# Reading a Minibinder's Interface on an Archaeal BsuPI-Domain Protein

The target is an intracellular proteinase inhibitor BsuPI domain-containing protein from Archaea; the sequence used may be one domain of it.

Target sequence: MKTRQKILAGALITLVGTGVVGYFKLARADSKSRTITRNGITVGIEKTRYTKGENITFWLKNERTVKIELPNSAPWVIEEKTITGWKAIFSPVAAQVVIPIRSGEKIIWWWQQLTHEKDWVGQGKYRVGFPIIEDLLYLRFEIVEA

The binder is a minibinder of 67 residues.

Starting binder sequence: MEEEVVFEKGDIEIVYKDGKKEAVVSEKNYEESLKEVQKILTEDFGYEQNGPIIEYDGKFYVLDIPQ

Predicted structure:
Amino acid sequence: MKTRQKILAGALITLVGTGVVGYFKLARADSKSRTITRNGITVGIEKTRYTKGENITFWLKNERTVKIELPNSAPWVIEEKTITGWKAIFSPVAAQVVIPIRSGEKIIWWWQQLTHEKDWVGQGKYRVGFPIIEDLLYLRFEIVEA
Amino acid sequence: MEEEVVFEKGDIEIVYKDGKKEAVVSEKNYEESLKEVQKILTEDFGYEQNGPIIEYDGKFYVLDIPQ
């Protein structure tokens, strides 16, 4: 099995000279991080707590100087945390076309908190995954009562 | 090379420019503008509930792809 989602081993900033530990916001399992950057690609989510009925908005930004290409129009998945681990609960129907993302462009998606059967999902812990990157990046969020 | 307004609602215009639909927003609030564009695409253009939208330099572009 590939390494389970690696937590930001390279996100530590260390200030040298007096032993001061550097500062990074680490991606945590408890859904505190809103962004993750790998090799000039940033994935992000609007916020980490939502009430029912809100759009869950997230994006990918190309911060490289060259174009990148996505394999389809919506290469993401929503997973819900269960007692046994993470369970995929929604994958959008995506157009099967290559989507160019030019330098500095951000592609934005959203999820309305509905299953494919149009049933509302419940309160709980969730994450959005972007399986277009070798290490598969996840952004955590919660759905709570208003 | 023409700019054509193909939809207007409130502070938002959807224009056709250079083979793309562009959402032009008069308000300064990025998050509020994004929510309005999401709503317009869903309610008035029949977009599925998931996007995508391209954003660059504060402007939003609707990809003309099969939904």

All structures and outcomes here are computed: a structure prediction model judges how each sequence change affects the interface, and nothing is measured in a lab.

## The binding loop and strand 4

Is the combination of E48L, N50W and G51Y harmful or helpful to the complex with the target? Neither; the prediction is roughly neutral, and the parent sequence stays as it is. All three edits sit in the binder's loop before strand 4. N50 lies against the target's W76, F90 and P92, and it also hydrogen-bonds to the backbone of W110 through both its own backbone and its side chain. W50 keeps the three neighbors but loses both links to W110. Residues 48 and 51 make only slight contact before and after. Elsewhere, the binder's Q49 gains a hydrogen bond to the backbone of Q112, while Q38 loses one to N55. Tryptophan's large aromatic surface probably suits W76 and F90, which may offset the lost polar links, but the three edits can't be separated.

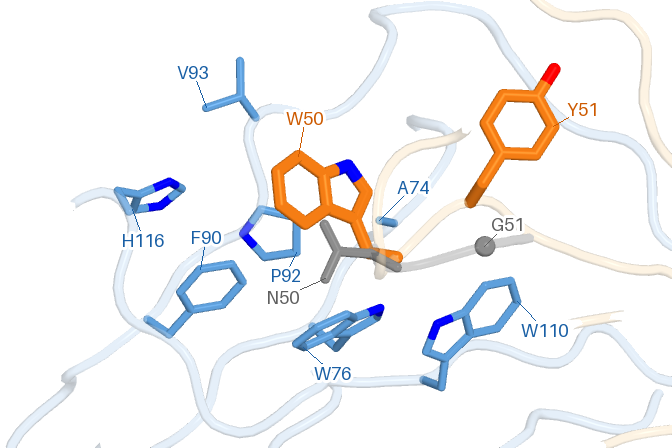
Close-up of N50W and G51Y, with the old side chains in gray, the new ones in orange and target residues including W76, F90, P92 and W110 in blue. In every panel, a dashed line is a polar contact in that particular model; the text counts only contacts that most of the models share.

Say we engineer I54N into the binder. Gain, loss, or no real change in binding? No real change is predicted, so the edit is not kept. I54 sits in strand 4, where it rests against the target's E105 and I107. N54 still touches both and adds a hydrogen bond to E105. Around it, N50 picks up a hydrogen bond to Q112 and Y56 reaches R102, while Q49 loses its contact with Q112. Asparagine gives up greasy surface beside I107 but offers a polar partner to E105, a trade that plausibly comes out even.

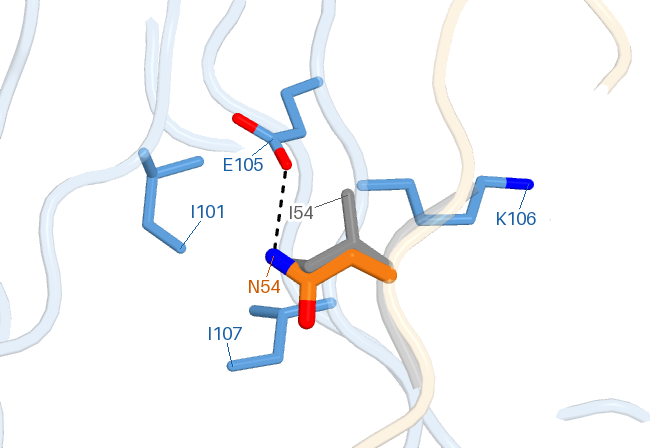
Close-up of I54N in strand 4, with target residues I101, E105, K106 and I107.

Is this binder improved by E55D? It appears not; the model expects nothing to change, and the parent sequence keeps E55. This strand 4 residue pairs with the target's K106, backbone to backbone. D55 holds that pairing, and its side chain now lies against K106 as well. Aspartate carries the same negative charge as glutamate on a side chain one carbon shorter, so a similar result beside a lysine is unsurprising.

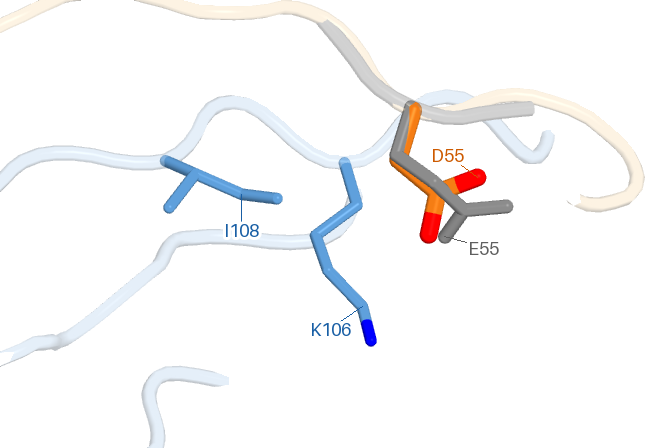
Close-up of E55D in strand 4, with target residues K106 and I108.

Is Q49D harmful or helpful to the complex with the target? Neither; it is predicted to be roughly neutral, and Q49 remains. In the loop, the backbone of Q49 hydrogen-bonds to the target's W110 while its side chain rests on Q112. D49 loses both and keeps only a light touch on W110. On paper that looks like a loss, and the contacts don't explain why the prediction holds steady.

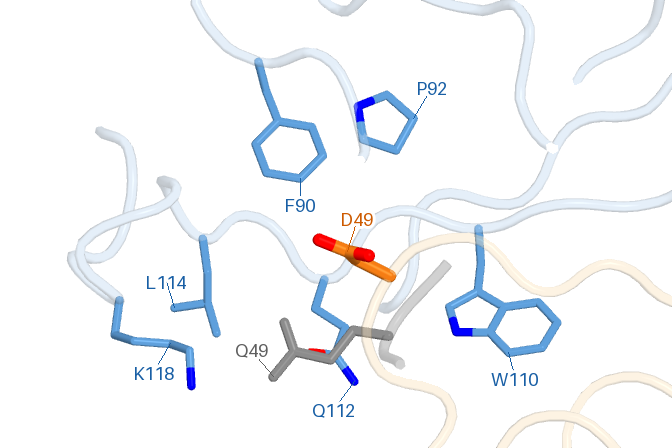
Close-up of Q49D in the loop, with target residues including F90, P92, W110 and Q112.

## The inner face of helix 1

Say we engineer L41Y into the binder. Gain, loss, or no real change in binding? A loss, according to the model, so L41 stays. L41 sits on helix 1 and only grazes the target's W110. Y41 makes no lasting contact with the target at all, and its neighbors shift: L34 moves from I108 to W110, Q38 loses its hydrogen bond to T57, and Q49 comes away from Q112. Tyrosine is bulkier than leucine and carries a polar hydroxyl, so it may not fit the space leucine fills and may push the helix's other contacts out of place.

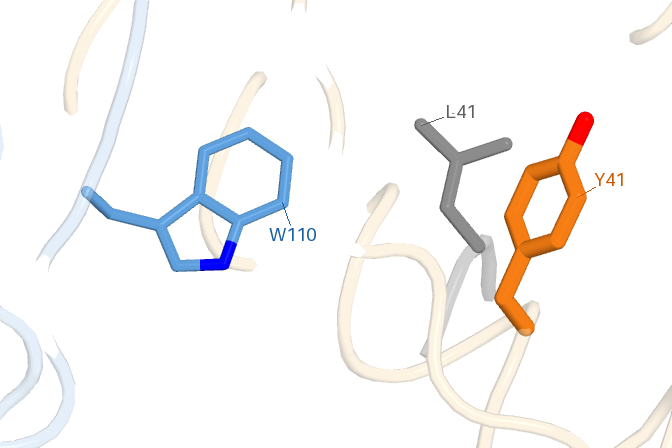
Close-up of L41Y on helix 1, with target residue W110.

Is this binder improved by L34V? It appears not; predicted binding worsens, and the parent sequence is unchanged. L34, also on helix 1, sits against the target's I108. V34 no longer reaches the target, and the binder's F60, on strand 5, loses its own contact with I108. Valine is just as greasy as leucine but shorter, so the likely problem is reach rather than polarity.

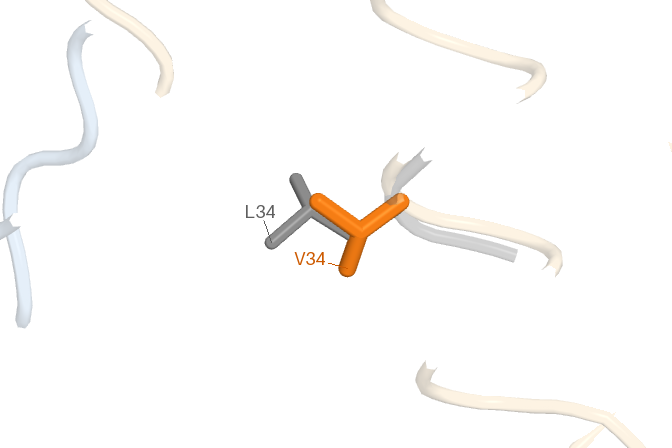
Close-up of L34V on helix 1, with the old binder laid onto the new pose and no target residue near enough to be drawn.

## Y30 and its neighbors

Are Y30F, N50I and G51V, made together, harmful or helpful to the complex with the target? Harmful, and by a wide margin in the prediction; none of the three is kept. Y30, on helix 1, brushes the target's K106 and I108. In the loop, N50 touches W76, F90 and P92 and hydrogen-bonds to the backbone of W110, while G51 lightly touches I108 and W110. With all three edits in place, the model can no longer settle on how the binder sits, so there are no new contacts worth reading. Isoleucine can't replace the hydrogen bond made by the side chain of N50, which may contribute, but this round can't say which edit does the damage.

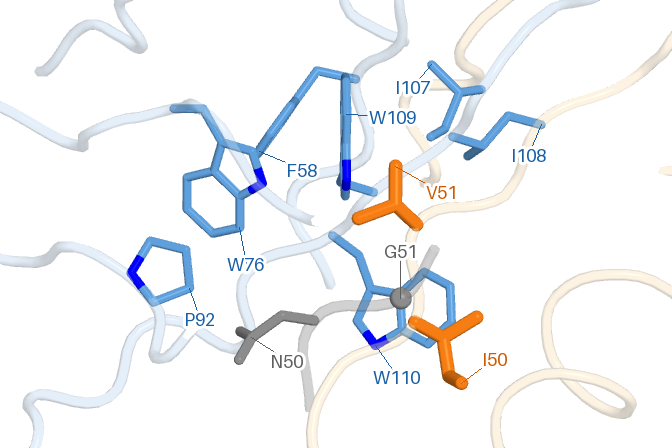
Close-up of N50I and G51V, with the variant laid onto the earlier design's pose and target residues including W76, P92, I108 and W110.

Say we engineer Y30Q into the binder. Gain, loss, or no real change in binding? No real change is expected, and Y30 stays. The tyrosine's light touch on K106 and I108 disappears, and Q30 makes no lasting contact in its place. A contact that slight probably contributes little, so losing it costs little.

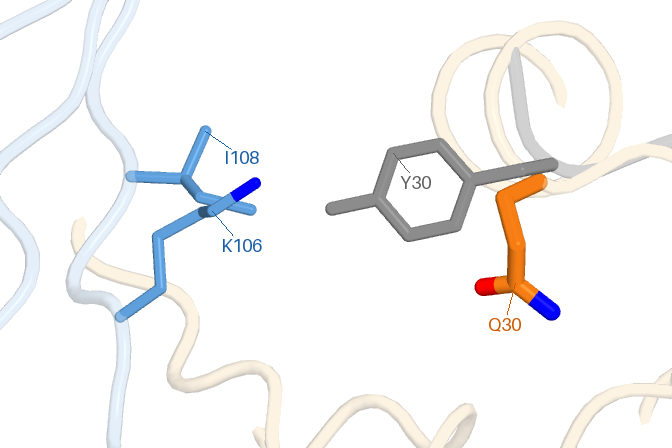
Close-up of Y30Q on helix 1, with target residues K106 and I108.

Is this binder improved by Y30H? It appears not; the model again sees nothing change, and the edit is dropped. H30, like Q30, has no steady contact with the target. The binder's E55 does gain a salt bridge with K106, yet the prediction doesn't move. Position 30 seems to tolerate quite different side chains, and that one salt bridge isn't enough by itself to lift the design.

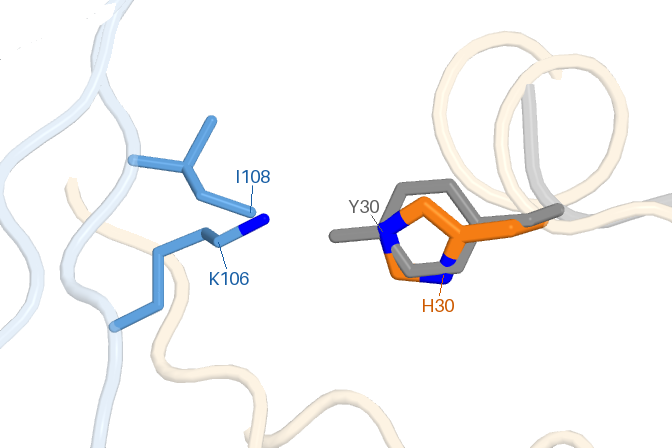
Close-up of Y30H on helix 1, with target residues K106 and I108.

## The end of helix 1

Is T42E harmful or helpful to the complex with the target? Helpful, by the model's reckoning, so E42 joins the parent sequence and is carried into the rounds that follow. T42 sits near the end of helix 1 and makes only passing contact with the target's W110 and Q112. E42 hydrogen-bonds to N55, W110 and Q112. In the loop, the backbone of Q49 adds a hydrogen bond to Q112, and N50 gains one to the same residue, though Q49 no longer rests its side chain there. Glutamate is longer than threonine and carries a charged, strongly polar tip, which likely lets it reach polar partners that threonine can't.

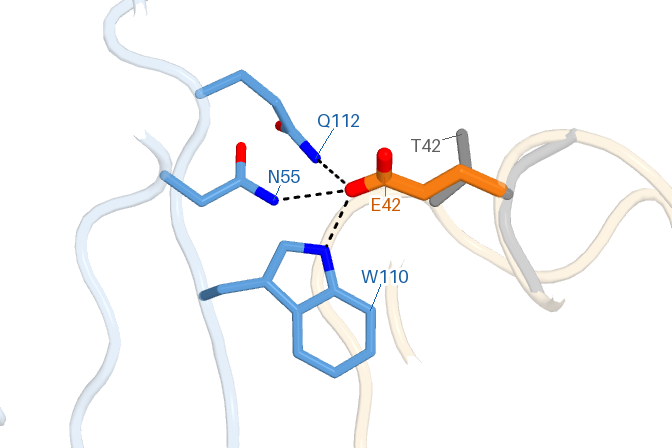
Close-up of T42E on helix 1, with target residues N55, W110 and Q112.

## The loop from residue 48 to residue 52

Say we engineer G51Y into the binder, this time without changes at its neighbors. Gain, loss, or no real change in binding? A loss is predicted, and G51 stays. The glycine lightly touches I108, W109 and W110; Y51 touches only W110. The larger changes are next door, where the backbone of Q49 loses its hydrogen bonds to W110 and Q112, and N50 leaves W76 while gaining a hydrogen bond to the backbone of V93. Glycine has no side chain, so a bulky tyrosine here probably disturbs the loop around it. The same edit looked neutral alongside E48L and N50W, so its effect may depend on its surroundings.

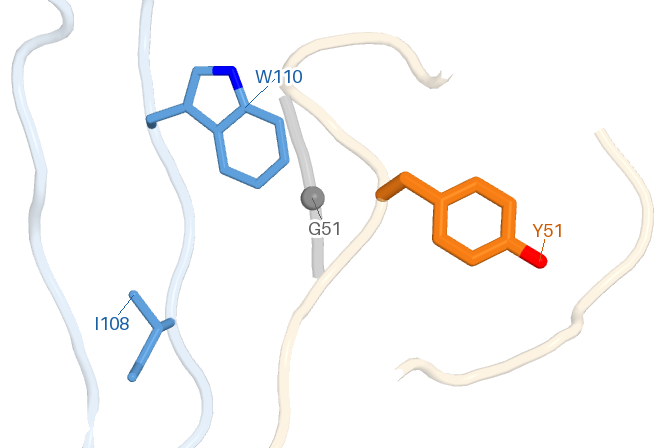
Close-up of G51Y in the loop, with target residues I108 and W110.

Is this binder improved by I12V, E48G and Q49S together? It appears so, and by a large predicted margin; all three become part of the parent sequence. I12 is on strand 2 and has no steady contact with the target as either isoleucine or valine. G48 keeps a light touch on W110 but drops the one E48 had on V93. Residue 49 changes most: Q49 bonds to W110 and Q112 through its backbone, whereas S49 settles against W76 and F90 and uses its side chain to hydrogen-bond to the backbone of W110. E55 also forms a salt bridge with K106. There are costs, since N50 loses its hydrogen bonds to W110 and Q112, and L63 leaves I99. Serine is small and polar, which may suit a tight spot between aromatic rings and exposed backbone, but the edits come as a set and none can take the credit alone.

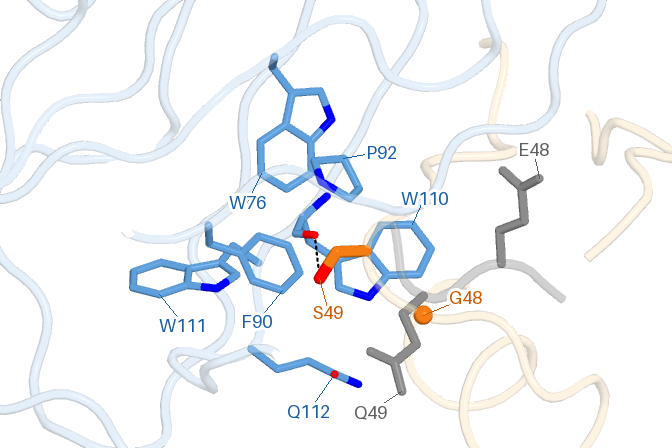
Close-up of E48G and Q49S, with the old binder laid onto the new pose and target residues including W76, F90, W110 and Q112.

Is P52A harmful or helpful to the complex with the target? Helpful, the model predicts, and A52 is carried forward. At the end of the loop, P52 only grazes the target's I108, while A52 sits firmly against I107. The neighbors gain too: the backbone of G48 hydrogen-bonds to W110, and S49 touches W111 and adds a hydrogen bond to the backbone of Q112. Alanine is smaller and less rigid than proline, which may let the loop settle closer to the target.

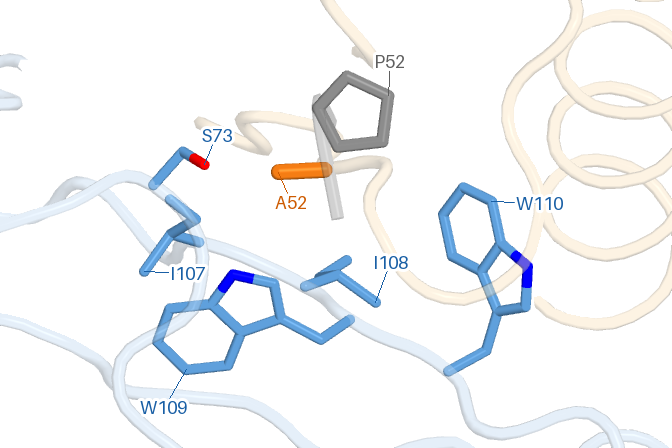
Close-up of P52A in the loop, with target residues including S73, I107, I108 and W110.

## Helix, strands and tail

Say we engineer E13K, L34I and L63R into the binder. Gain, loss, or no real change in binding? A loss, in the model's view, and the parent sequence stays put. Residue 13, on strand 2, has no steady contact with the target either way. On helix 1, I34 still rests against I108. L63, in a loop near the tail, lightly touches I99 and I107, and R63 loses both. The salt bridge between E55 and K106 also goes. A charged arginine is a poor match for two isoleucines, which may be part of the answer, but the edits aren't tested apart.

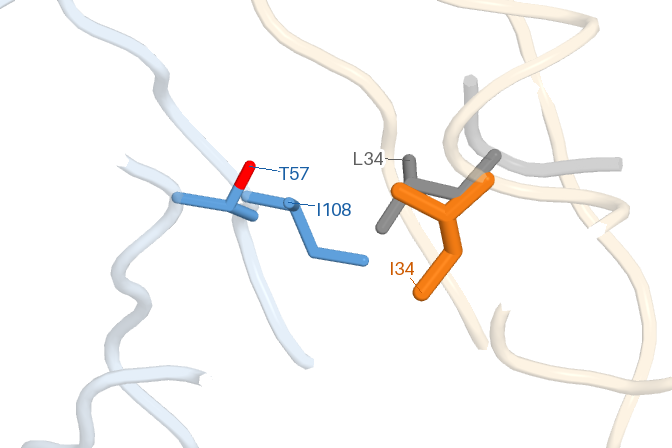
Close-up of L34I on helix 1, with target residues T57 and I108.

Is this binder improved by E3Y? It appears not; no change is predicted, and E3 remains. This residue is in a loop near the start of the chain, and neither glutamate nor tyrosine makes steady contact with the target. An edit this far from the interface has little to act on.

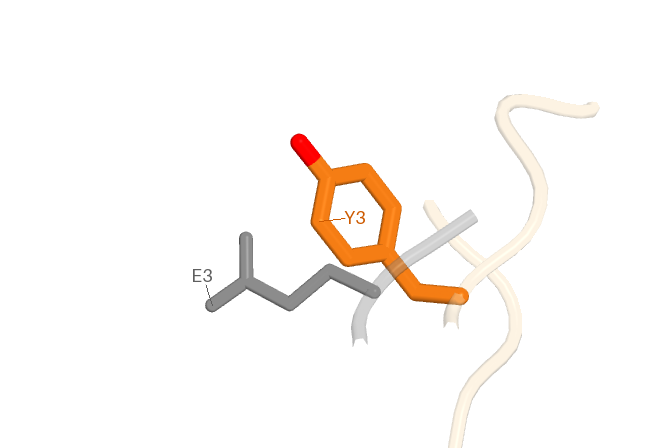
Close-up of E3Y near the start of the binder, with no target residue near enough to be drawn.

Are D11N, S49Q and I65K, made together, harmful or helpful to the complex with the target? Harmful, according to the prediction, so none is kept. Residue 11, in a loop, makes no steady contact before or after. Q49 gains contacts, reaching Q112 and L114 and hydrogen-bonding to W111, but it gives up W76 and the hydrogen bond to the backbone of W110. In the tail, I65 rests against S73, and K65 loses that contact. N50 and P66 pick up new contacts with V93 and A94, while E55 loses its salt bridge with K106. The longer glutamine touches more of the target, yet the design fares worse, so more contact isn't always better. Which edit is to blame stays open.

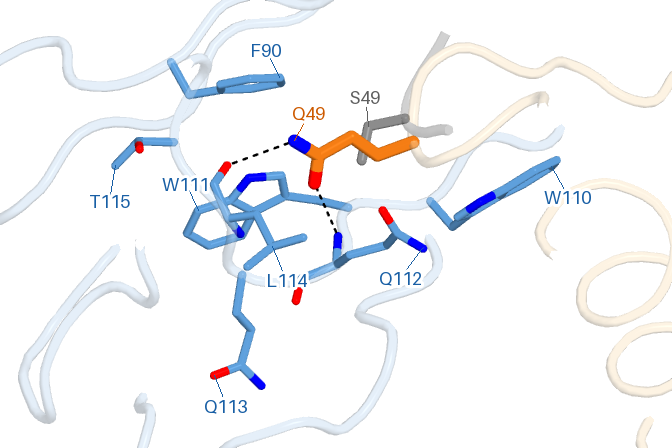
Close-up of S49Q in the loop, with target residues including F90, W110, W111, Q112 and L114.

The best design overall is therefore the parent sequence as it stands after P52A. It carries T42E, I12V, E48G, Q49S and P52A, and it is predicted to be far better than the starting binder.

Final binder sequence: MEEEVVFEKGDVEIVYKDGKKEAVVSEKNYEESLKEVQKILEEDFGYGSNGAIIEYDGKFYVLDIPQ

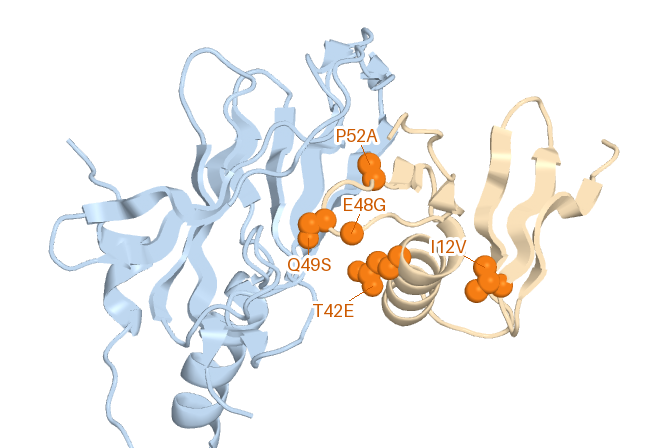
The whole final complex, with the target in pale blue, the binder in pale orange and the side chains that differ from the start shown as orange spheres.

## What this target wants from a binder

The predictions favor a binder that meets the target's W110 from two sides, with helix 1 and with the loop before strand 4, while strand 4 pairs with the target strand beside it.

On helix 1, positions 34 and 41 call for greasy side chains of the right size. Leucine serves at both: valine at 34 seems too short, and tyrosine at 41 costs contacts nearby. Isoleucine at 34 keeps its touch on I108, but it was tried only in a losing set. Position 42 favors a long, polar, negatively charged side chain that can reach N55, W110 and Q112, and T42E is the clearest single lesson here because it was tested alone. Q38 links to N55 and T57 in the final model, though no edit tests it directly.

In the loop, the predictions lean toward small residues. Alanine beats proline at 52, in a round of its own. Glycine at 51 looks safer than tyrosine, with the caution that tyrosine was neutral in one combination. Glycine at 48 and serine at 49 arrive in a strongly favored set, and returning 49 to glutamine is part of a set that does worse, so the case for serine is suggestive rather than settled.

Strand 4 holds on largely through its backbone, with I53 pairing with I108 and E55 with K106. That may be why its side chains have some freedom: asparagine at 54 and aspartate at 55 both come out even. A negative charge at 55 makes sense beside K106, but the salt bridge alone doesn't guarantee a gain.

The things to avoid are bulk at 51, a shortened side chain at 34 and a tyrosine at 41. Placing a charge at 63 or 65, where greasy residues now sit, is a weaker warning, since both were tested only in company. Positions 3 and 30 seem to matter little, so effort is better spent on the end of helix 1 and the loop that follows it.